User: The target is a carrier domain-containing protein from Streptomyces: MFNGAANEAFSDVDGISRVIGAEMGDILSRVPLTPDEDFAASGGDSLRAVDLINRLVDRWHPVEGDAAERLRAALVTAVFDQATPGHLAAVVVAESRPPAT

The starting nanobody is: QVQLVESGGGLVQAGGSLRLSCAASGRTDSINAMGWFRQAPGKEREFVAVVDVPTGSTDYAHSVKGRFTISRDNAKNTVYLQMNSLKPEDTAVYYCAVLPTEGGRLRSGYWGQGTQVTVSS

Where do they meet?

Advisor: On a largely helical surface of the target. Numbering each chain sequentially, binder F37, V50, A97, L99 and W111 gather around target F80. Binder F47 rests on target A73 and V76, while D52 hydrogen-bonds to target S46. Nothing here has been assayed: structures and binding effects alike are model predictions.

User: True or false: D52E/P54K would boost the binder's affinity.

Advisor: False; predicted affinity goes down. In CDR2, D52 hydrogen-bonds to target S46, whereas the longer glutamate only grazes it. P54 also brushes that serine, but lysine finds no steady partner. The binder shifts, losing contacts with target A41, D45 and D81. Either substitution could be responsible.

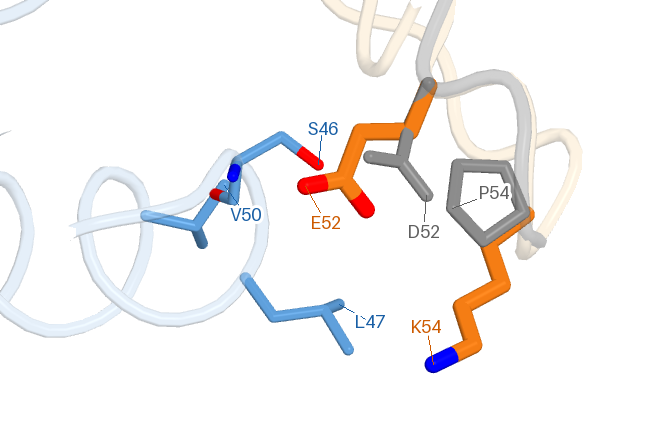
D52E/P54K near target S46, L47 and V50, with old side chains gray, new ones orange and target residues blue. Each close-up shows one of several predicted models, with close polar atoms joined by dashes; the text counts only contacts that most of the models share.

User: Say whether L99I/L106F raises binding.

Advisor: It doesn't; it lowers predicted binding. In CDR3, L99 lies against target V79 and F80, and L106 forms backbone hydrogen bonds with target A40 and A41. The variant cannot be placed reliably, so the two effects remain entangled.

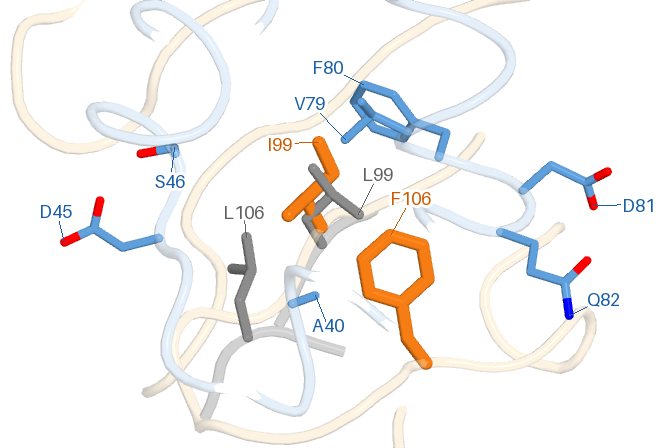
L99I/L106F overlaid on the parent pose, near target A40, D45, V79 and F80.

User: Does L106P weaken the interaction?

Advisor: No, the modelled interaction tightens. Proline gives up leucine's contacts with target A40, A41, G44 and D45, and only skims target Q82. However, binder N32 now meets target D45 and S46, and W111 hydrogen-bonds to the target's F80 backbone. The benefit seems to come from reseating the binder. This becomes the parent sequence.

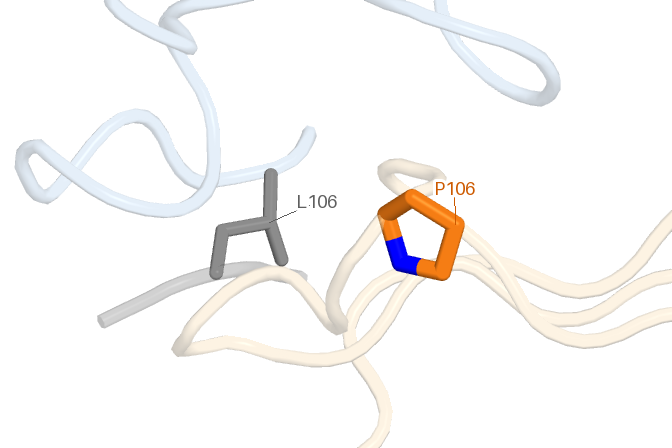
L106P with the old binder overlaid on the new pose, and no target residue close enough to show.

User: What would you expect from D59N?

Advisor: Expect weaker binding, likely. D59 in CDR2 lightly touches target R72, while asparagine has no lasting contact. Binder F47 and W111 also lose hydrogen bonds. Removing a negative charge near arginine plausibly loosens this edge.

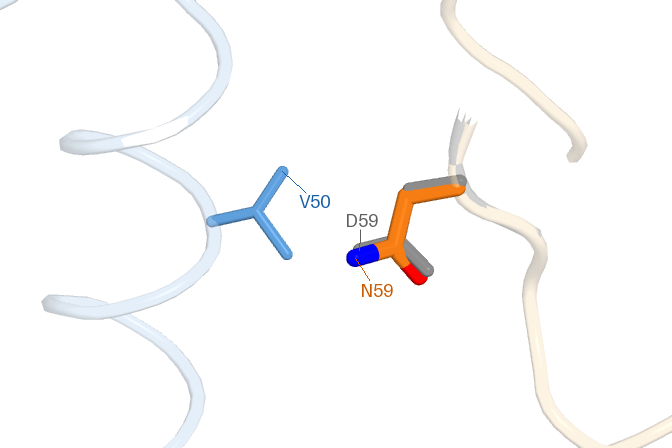
D59N near target V50, with the old binder overlaid on the new pose.

User: Is V98P bad news for binding?

Advisor: Yes, very bad news in the prediction. V98, at the base of CDR3, only brushes target F80, yet the variant has no dependable pose. Proline may distort the backbone that supports the loop.

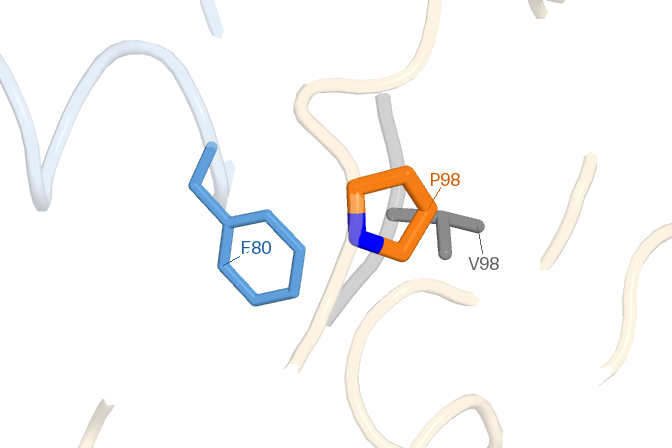
V98P beside target F80.

User: True or false: S108L would increase affinity.

Advisor: False; computed affinity falls sharply. S108 in CDR3 hydrogen-bonds to target D38 and the backbones of target D81 and A83. Leucine merely grazes D81, and binder W111 loses contacts too. The larger side chain may crowd this spot.

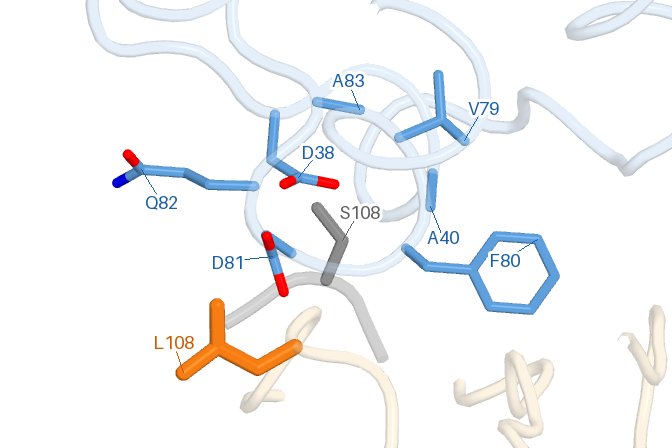
S108L near target D38, D81 and A83.

User: Say whether P106R raises binding.

Advisor: It doesn't; predicted binding is flat. Proline hardly touches target Q82, and arginine contacts nothing consistently. The earlier gain therefore seems not to require proline itself, though the parent sequence keeps it.

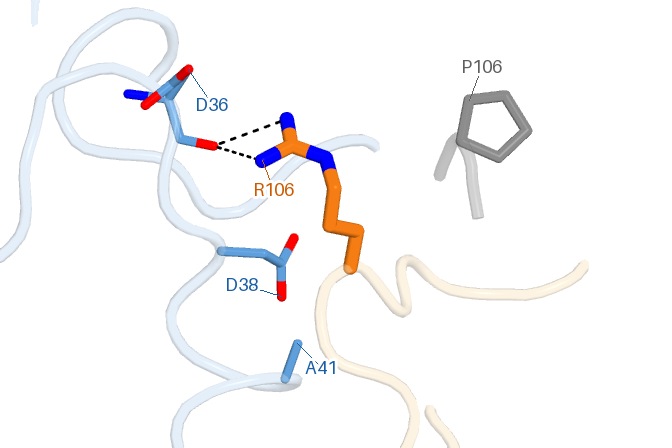
P106R near target D36, D38 and A41, with the old binder overlaid on the new pose.

User: Does G109V weaken the interaction?

Advisor: Yes, the model weakens it severely. G109 in CDR3 forms a backbone-to-backbone hydrogen bond with target F80, and valine leaves no credible pose. That close approach may depend on glycine's tiny size or flexibility.

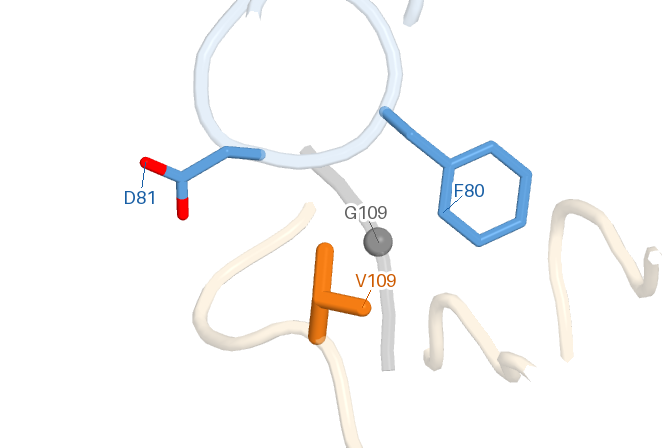
G109V beside target F80 and D81.

User: What would you expect from V50F?

Advisor: Expect stronger binding, probably. The binder's valine in CDR2 packs against target F80 alone, while phenylalanine also reaches the target's V50 and V76. The ring appears to fill out a hydrophobic patch. Binder Y60 and H62 gain hydrogen bonds to target R72 and E69, although N32 loses one to target S46. The parent sequence takes on V50F.

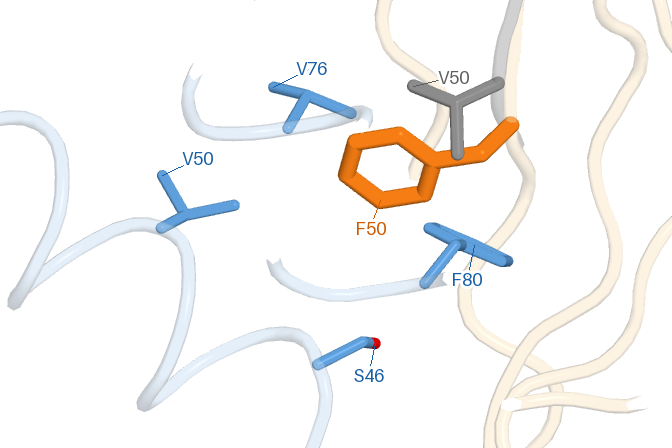
Binder V50F among target S46, V50, V76 and F80.

User: Is G35T bad news?

Advisor: Yes, predicted binding suffers badly. G35 in CDR1 sits just within reach of target F80, and with threonine the pose is uncertain. A side chain here may take space that the target's ring needs.

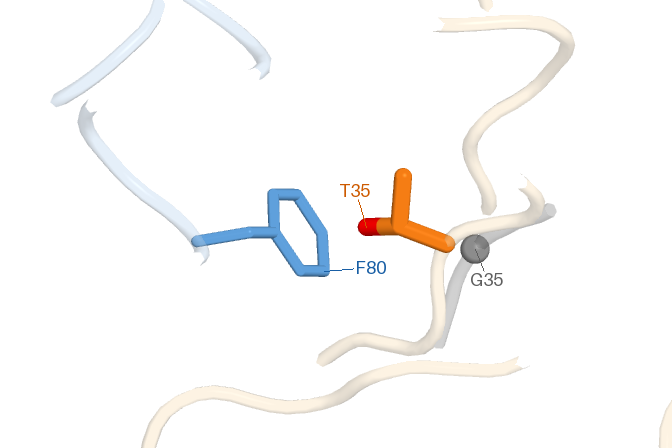
G35T overlaid on the parent pose, beside target F80.

User: True or false: L99E would boost affinity.

Advisor: False; predicted affinity plunges. Leucine presses against target F80, whereas the glutamate variant has no convincing placement. Burying a charge beside that ring is probably costly.

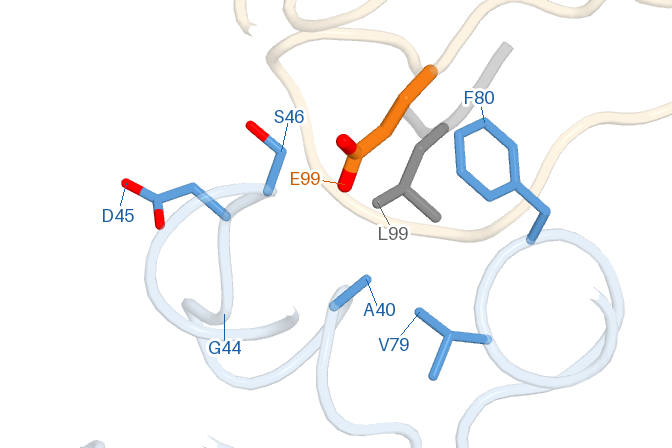
L99E near target D45, S46, V79 and F80.

User: Say whether S108R raises binding.

Advisor: It doesn't; it lowers binding in the model. Serine now only skims target D38, F80, D81 and Q82, and arginine keeps just a faint touch on D81. No salt bridge appears despite the nearby acids. As with leucine, bulk may be the problem.

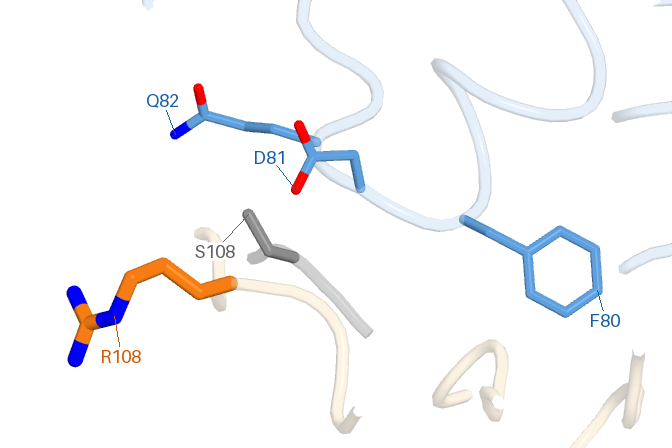
S108R near target F80, D81 and Q82.

User: Does L99S weaken the interaction?

Advisor: Yes, greatly, according to the prediction. Leucine's packing on target F80 gives way to an unreliable pose. Serine is uncharged, so losing hydrophobic bulk seems damaging in its own right.

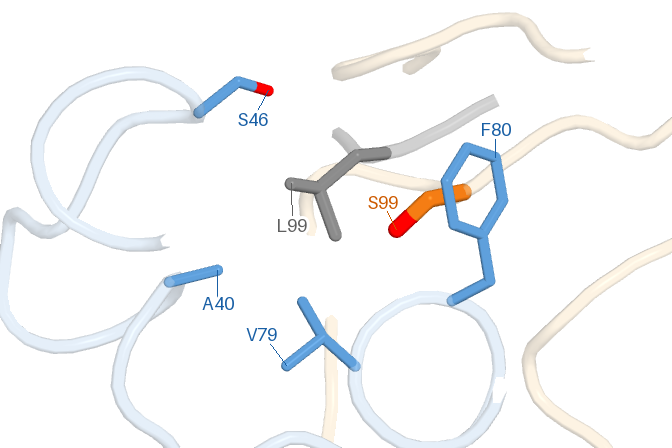
L99S near target A40, S46, V79 and F80.

User: What would you expect from L99Y?

Advisor: Expect tighter binding. Tyrosine retains leucine's contact with target F80, adds target A40, G44, D45, S46, A49 and V79, and hydrogen-bonds to the G44 backbone. Its ring and polar tip seem well suited to a hydrophobic pocket rimmed by backbone. Binder N32 gains a hydrogen bond to target S46, while G109 loses its bond to target F80. Y99 joins the parent sequence.

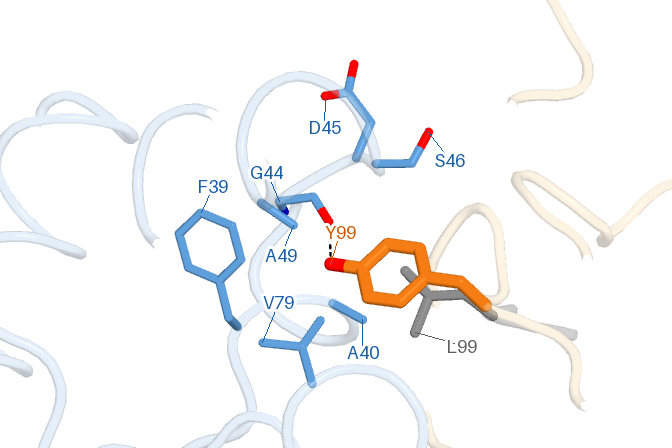
L99Y among target A40, G44, D45, S46, A49 and V79.

User: Is S108P bad news?

Advisor: No, neither good nor bad in the prediction. Serine and proline both just brush target D81, though binder H62 loses a hydrogen bond to target E69. Compactness may matter more here than a hydroxyl. The parent sequence keeps serine.

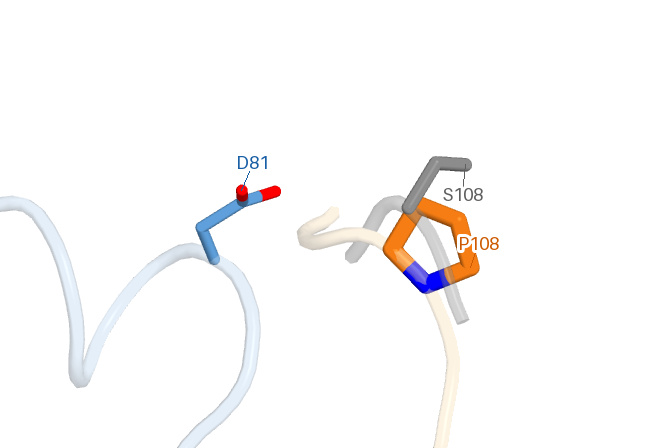
S108P beside target D81.

User: True or false: Y99D would improve affinity.

Advisor: False; modelled affinity drops steeply. Tyrosine spans the pocket from target G44 to F80, while aspartate yields no trustworthy pose. Being short and charged, it probably combines the drawbacks of serine and glutamate.

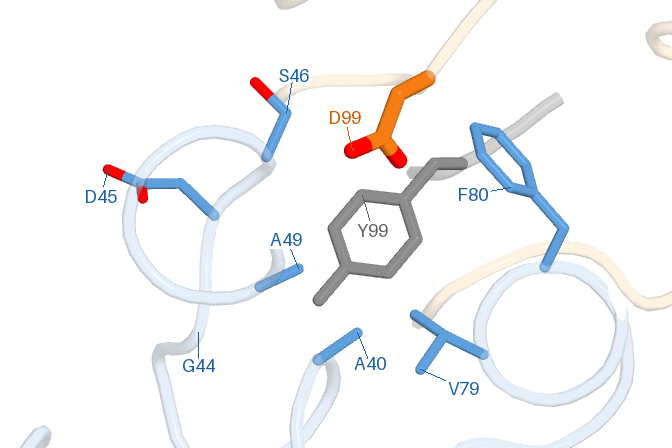
Y99D near target G44, D45, V79 and F80.

User: Say whether V53W/G104S raises binding.

Advisor: It does, in the prediction. Neither valine nor tryptophan at CDR2 position 53 touches the target steadily. In CDR3, serine drops glycine's faint contact with target A41, and binder N32 loses a hydrogen bond to target S46. These contacts do not explain the gain, and neither substitution can be credited alone. Both enter the parent sequence.

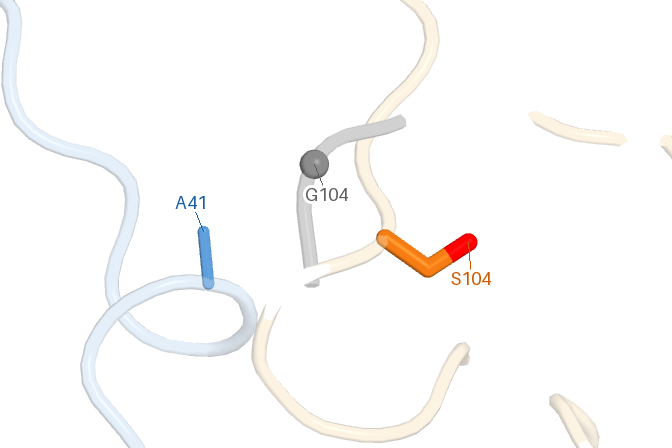
G104S beside target A41.

User: Does D52N/S108L weaken the interaction?

Advisor: Yes, the predicted loss is large. D52 hydrogen-bonds to target S46 and leans on target L47, while S108 grazes target D81. The variant has no reliable pose. S108L alone is very harmful in an earlier parent sequence, so it could account for this, leaving D52N's effect unknown.

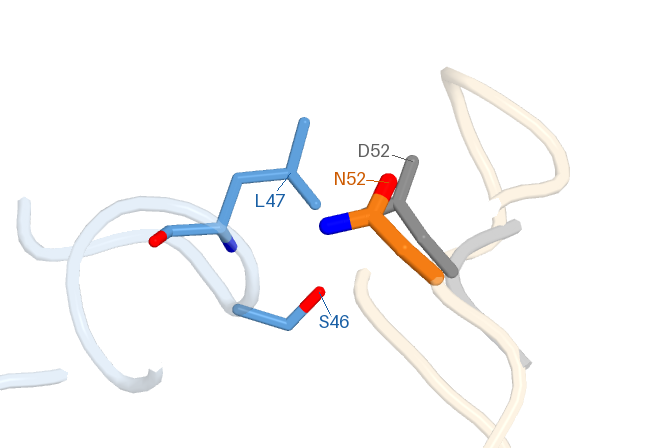
D52N overlaid on the parent pose, near target S46 and L47.

User: Which design comes out best?

Advisor: The one carrying V50F/V53W/L99Y/G104S/L106P: QVQLVESGGGLVQAGGSLRLSCAASGRTDSINAMGWFRQAPGKEREFVAFVDWPTGSTDYAHSVKGRFTISRDNAKNTVYLQMNSLKPEDTAVYYCAVYPTEGSRPRSGYWGQGTQVTVSS

It is predicted to bind far better than the starting nanobody, with a confidently modelled interface.

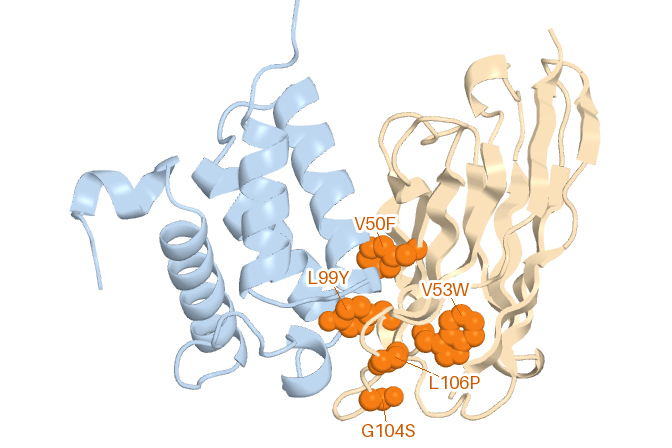
The final complex, with the target pale blue, the binder pale orange and side chains that differ from the start as orange spheres.

User: What does this target want from a binder?

Advisor: The predictions favor an aromatic cluster around target F80, supplied by binder F37, F50, Y99 and W111, with F47 covering target A73 and V76. Phenylalanine at binder position 50 extends the hydrophobic packing, and tyrosine at 99 both fills the pocket and bonds to the target's G44 backbone.

Polar contacts line the edges. Binder N32 and D52 engage target S46, D59 forms a salt bridge with target R72, and H62 meets target E69. Both aspartates look worth keeping, although D52 is never changed alone.

Elsewhere on the binder, the predictions favor glycine at 35 and 109, a compact residue at 108, and proline or arginine over leucine at 106. They argue against proline at 98, neutralizing D59, bulky side chains at 108, and acidic or small polar residues at 99.